How does a binder grip a row of β-strands that mixes greasy side chains, charged ones and backbone groups able to hydrogen bond? That is the problem this site poses on the epsilon subunit of F0F1 ATP synthase from an Omnitrophica bacterium. All structures and binding effects here are inferred by computation rather than observed.

Target sequence: MEPFYELKVLTPKGAVYAGQVIHALVPAEDGFIGVLANHAPYVSSSSGGRFEVRERNDHLIKFRAGAGFFEVANNQATFFTQTWEPL

Starting nanobody: EVQLVESGGGLVQAGGSLRLSCAASGRTDSTVFMGWFRQAPGKERTFVARINWNVGYTYYADSVKGRFTISRDNAKNTVYLQMNSLKPEDTAIYYCAATVAELGRPITNYWGQGTQVTVSS

Numbering is sequential along each chain, without an antibody scheme. Each round is compared with the parent sequence, the best design up to that point.

## Round 1

Q: What happens with Asn54 to Val in CDR2, plus Glu102 to Asp and Gly104 to Asn in CDR3?

A: Predicted affinity is higher, and all three carry forward. Position 54 trades a hydrogen bond to target Ala15's backbone for contact with Lys13 and Val16. Asp102 keeps the backbone bond to target Lys8, while Asn104 makes no lasting contact. Binder Leu103 gains a backbone bond and Ile107 loses one, so credit is hard to assign.

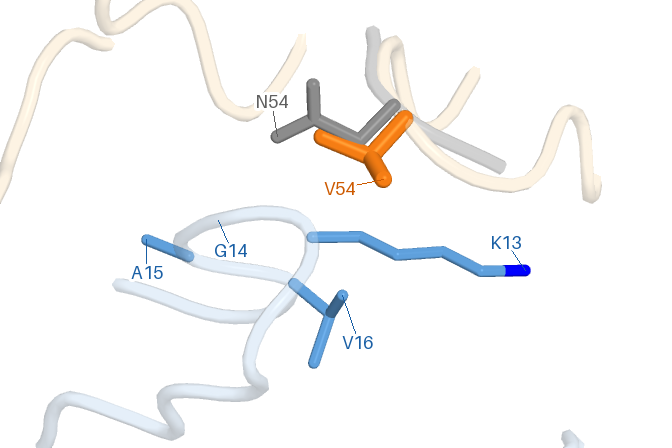
Asn54 to Val beside target Lys13 to Val16, with the old side chain gray, the new one orange and the target blue. Throughout, dashed lines are the polar contacts of just the one model drawn; a bond that most other predictions lack is treated as absent in the text.

## Round 2

Q: How do Arg50 to Lys in CDR2, with Thr99 to Ala and Asp102 to Tyr in CDR3, fare?

A: The variant is a far poorer predicted binder and is dropped. It cannot be placed reliably on the target. Lysine keeps the charge but may not reproduce arginine's salt bridge to target Glu55, though either other mutation could be responsible.

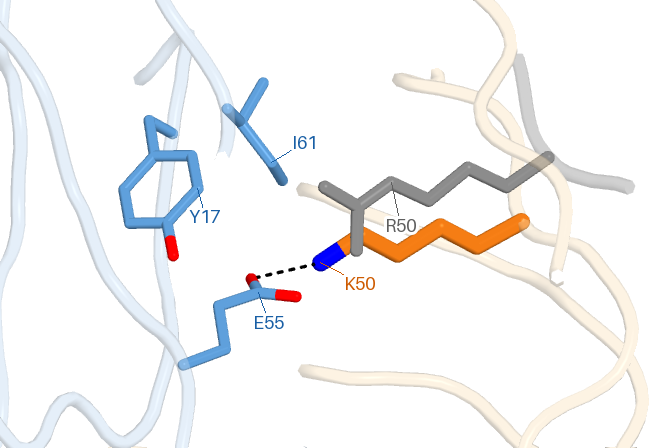
Arg50 to Lys near target Tyr17, Glu55 and Ile61.

## Round 3

Q: What about Arg105 to Glu and Thr108 to Ile in CDR3?

A: Predicted affinity is lower, so the parent stays. Position 105 keeps its backbone bond to target Lys8, and neither residue at 108 makes steady contact. The contacts do not explain the loss.

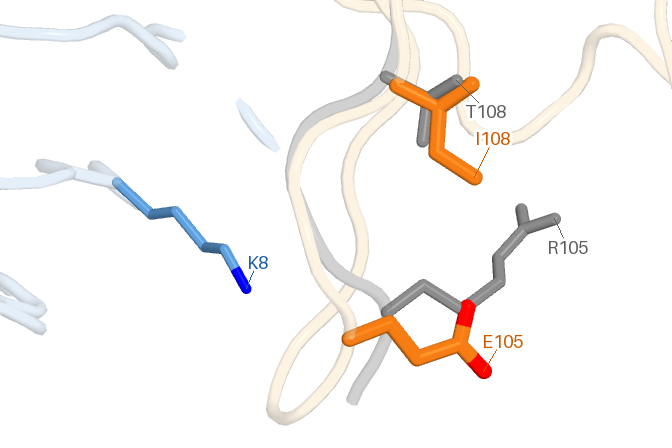
Arg105 to Glu and Thr108 to Ile, with target Lys8.

## Round 4

Q: What follows from Tyr59 to Trp in CDR2 and Leu103 to Ile in CDR3?

A: This is a better predicted binder, and it becomes the parent. Position 59 keeps target Ile61 and exchanges Phe63 for Trp84, which binder Val55 now also touches. Ile103 still meets target Leu10 and Phe80 but loses its backbone bond to Lys8. Neither mutation is isolated.

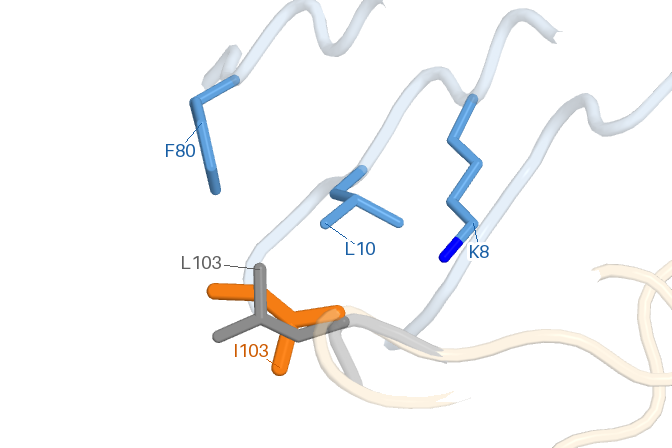
Leu103 to Ile beside target Lys8, Leu10 and Phe80.

## Round 5

Q: What does Asn52 to Ile in CDR2 do?

A: Predicted affinity is higher, and Ile52 is kept. A hydrogen bond to target Val16's backbone gives way to nonpolar contact with Val16 and Trp84, while binder Val54 leaves Val16. Covering these greasy side chains appears to be worth more than the bond.

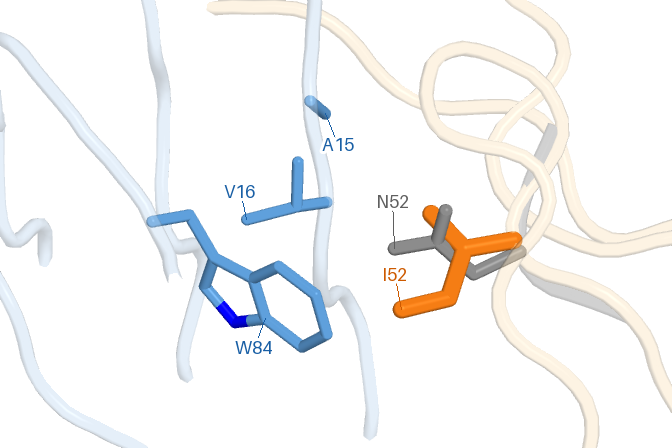
Asn52 to Ile beside target Ala15, Val16 and Trp84.

## Round 6

Q: How do Phe33 to Leu in CDR1 and Arg50 to Tyr in CDR2 compare?

A: Predicted affinity is much lower, and both are discarded. No dependable binding arrangement emerges. The mutations remove the ring against target Tyr17 and the charge paired with Glu55, and either loss could matter.

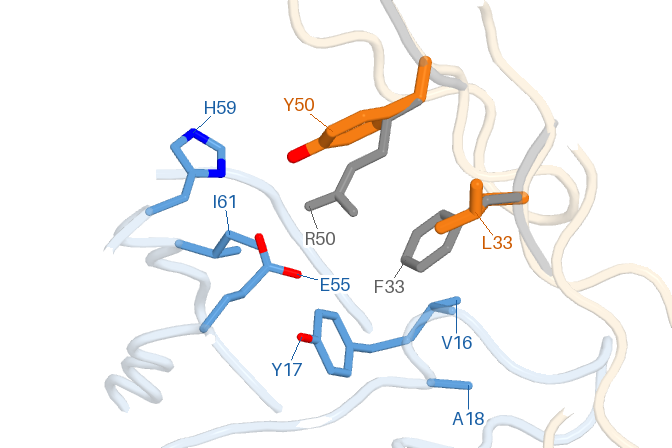
Arg50 to Tyr and Phe33 to Leu, overlaid on the parent's pose near target Tyr17 and Glu55.

## Round 7

Q: What happens with Ile52 to Met?

A: The result is a far poorer predicted binder, so Ile52 remains. Methionine touches target Val16 and Tyr17 but misses Trp84, as does binder Tyr57 now. Being hydrophobic seems insufficient here without the right shape.

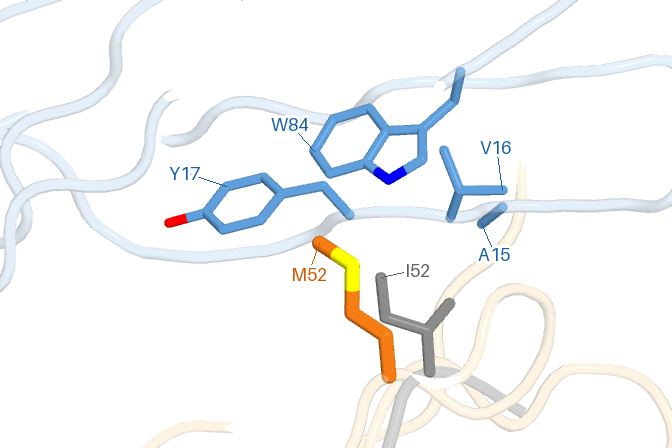
Ile52 to Met among target Val16, Tyr17 and Trp84.

## Round 8

Q: And Phe33 to His?

A: Predicted affinity is lower, and the parent keeps Phe33. Histidine still meets target Tyr17 and adds Ala18, but its smaller, more polar ring probably suits this nonpolar surface less well.

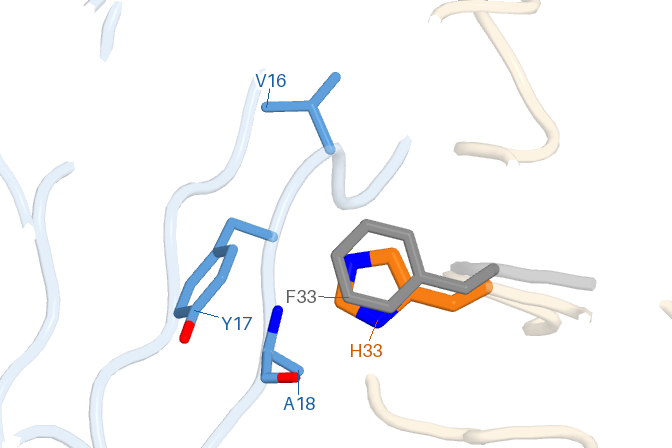
Phe33 to His beside target Val16, Tyr17 and Ala18.

## Round 9

Q: What comes of Val32 to Thr in CDR1 and Tyr57 to Met in CDR2?

A: Together they give a much poorer predicted binder and are set aside. Thr32 keeps valine's contacts along target Ala15 to Ala18 but brings a hydroxyl to a largely nonpolar patch. Met57 holds target Pro86 and loses Trp84. Either could be costly.

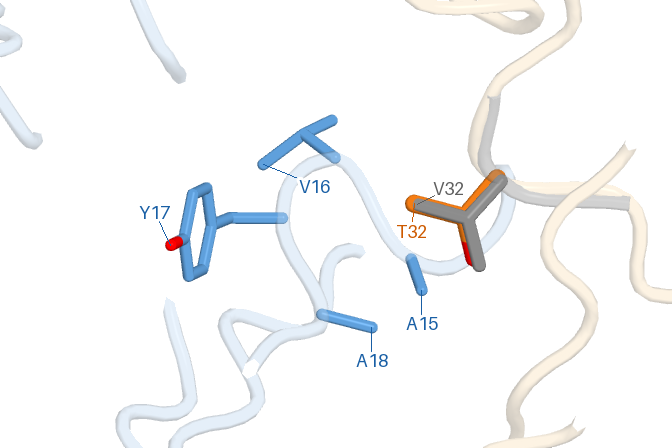
Val32 to Thr along target Ala15 to Ala18.

## Round 10

Q: What is the effect of Ile103 to Val?

A: Predicted affinity is about the same, and the parent stands. Valine still reaches target Leu10 and Phe80, so isoleucine's extra carbon seems dispensable.

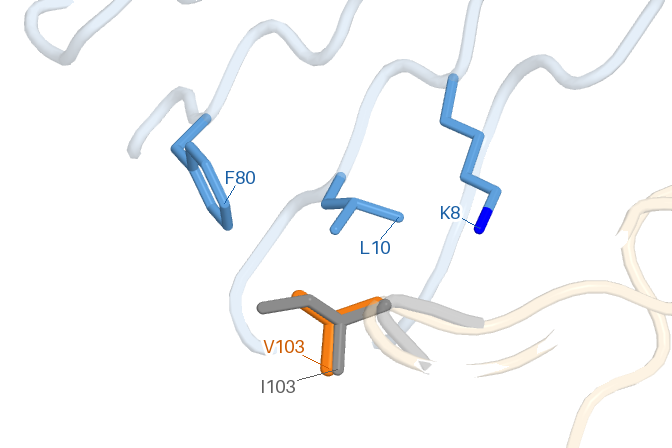
Ile103 to Val beside target Lys8, Leu10 and Phe80.

## Round 11

Q: How does Ile52 to Tyr fare?

A: Predicted affinity is far lower, so Ile52 stays. Tyrosine leaves target Val16 and Trp84 for Tyr17, while binder Phe33 loses Tyr17 and Tyr57 loses Trp84. The bulky ring appears to disturb its neighbors.

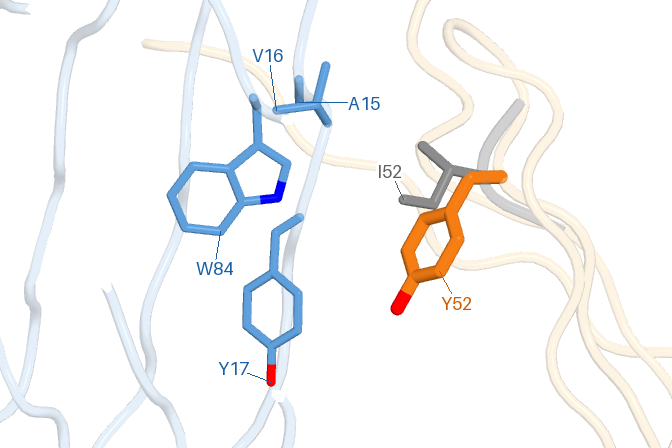
Ile52 to Tyr among target Val16, Tyr17 and Trp84.

## Round 12

Q: What does Trp59 to Tyr, restoring the starting residue, do?

A: It gives a better predicted binder and is carried forward. By now Trp59 contacts only target Ile61, as does tyrosine, so contacts do not explain the gain. Tryptophan may not have been what helped in round 4, although the surroundings have since changed.

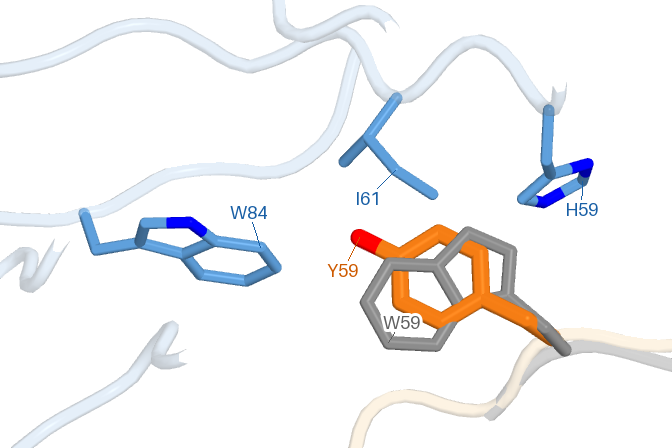
Trp59 to Tyr near target His59, Ile61 and Trp84.

## Round 13

Q: What about Phe33 to Leu, Ile52 to Val and Val55 to Tyr?

A: Predicted affinity is much lower, and none is kept. Val52 retains target Val16 and Trp84, and Tyr55 adds Lys13 and Val16 to its Trp84 contact. Leu33 loses target Tyr17, a plausible cause, though not an isolated one.

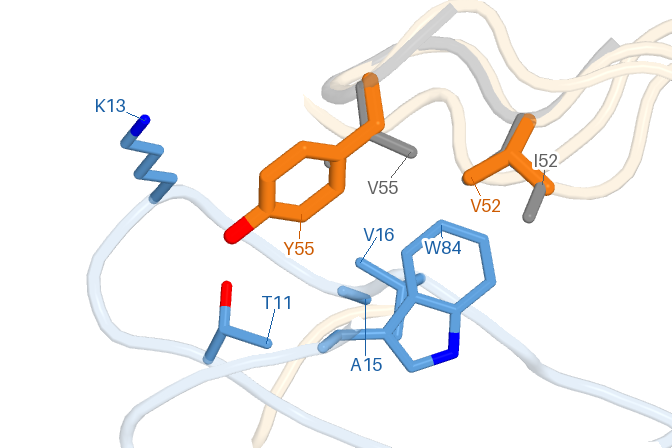
Val55 to Tyr and Ile52 to Val near target Lys13, Val16 and Trp84.

## Round 14

Q: What happens with Ile103 to Ser?

A: Predicted affinity is essentially unchanged, and Ile103 is retained. Serine loses target Phe80 and only grazes Lys8 and Leu10, suggesting that this hydrophobic contact contributes little.

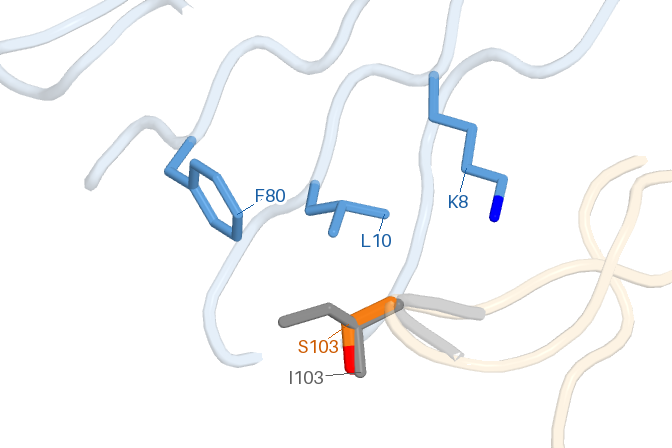
Ile103 to Ser beside target Lys8, Leu10 and Phe80.

## Round 15

Q: How do Val55 to Asn, Tyr57 to Asp and Ile103 to Trp compare?

A: This far poorer predicted binder leaves the parent in place. Asn55 only brushes target Trp84, and Asp57 and Ile52 both lose it. Trp103 swaps target Leu10 and Phe80 for a backbone bond to Lys8. Uncovering Trp84 is a likely cost, but the mutations cannot be separated.

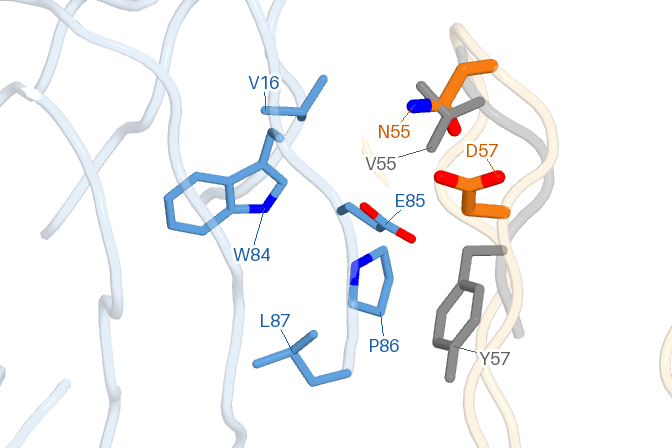
Tyr57 to Asp and Val55 to Asn near target Val16, Trp84 and Pro86.

## Round 16

Q: What follows from Phe33 to Trp and Val54 to Ile?

A: Predicted affinity is lower, so neither is adopted. Ile54 adds target Val16 to its Lys13 and Gly14 contacts, but Trp33 loses Tyr17 and only skims Ala18. The larger ring may fit badly, though it is not tested alone.

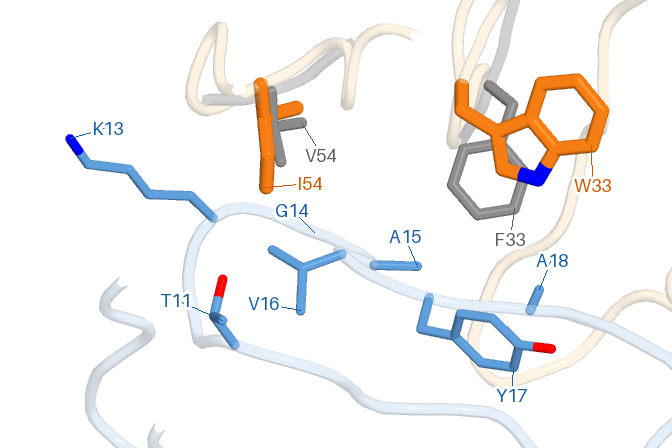
Val54 to Ile and Phe33 to Trp along target Lys13 to Ala18.

## What this target wants

The best design comes from round 12 and is a far better predicted binder than the start, with a confidently modelled interface. It carries Asn52 to Ile, Asn54 to Val, Glu102 to Asp, Leu103 to Ile and Gly104 to Asn.

Final sequence: EVQLVESGGGLVQAGGSLRLSCAASGRTDSTVFMGWFRQAPGKERTFVARIIWVVGYTYYADSVKGRFTISRDNAKNTVYLQMNSLKPEDTAIYYCAATVADINRPITNYWGQGTQVTVSS

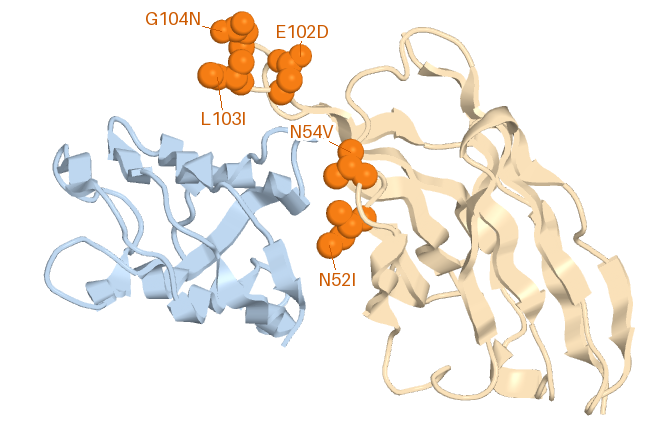
The final complex, with the target pale blue, the binder pale orange and side chains that differ from the start as orange spheres.

The predictions favor nonpolar cover over target Val16, Tyr17 and Trp84. The clearest preferences are for compact, branched isoleucine at binder position 52, phenylalanine at 33 against Tyr17, and tyrosine over tryptophan at 59 against Ile61. Less certainly, they favor valines at 32, 54 and 55, Tyr57 across target Trp84 and Pro86, and Arg50 paired with Glu55. In CDR3, positions 102 and 105 hold target Lys8 through their backbones and Ile107 lies alongside, while 103 tolerates smaller side chains.

The predictions argue against long or bulky residues at 52, replacing Phe33, and combinations that remove Arg50 or pull CDR2 away from Trp84.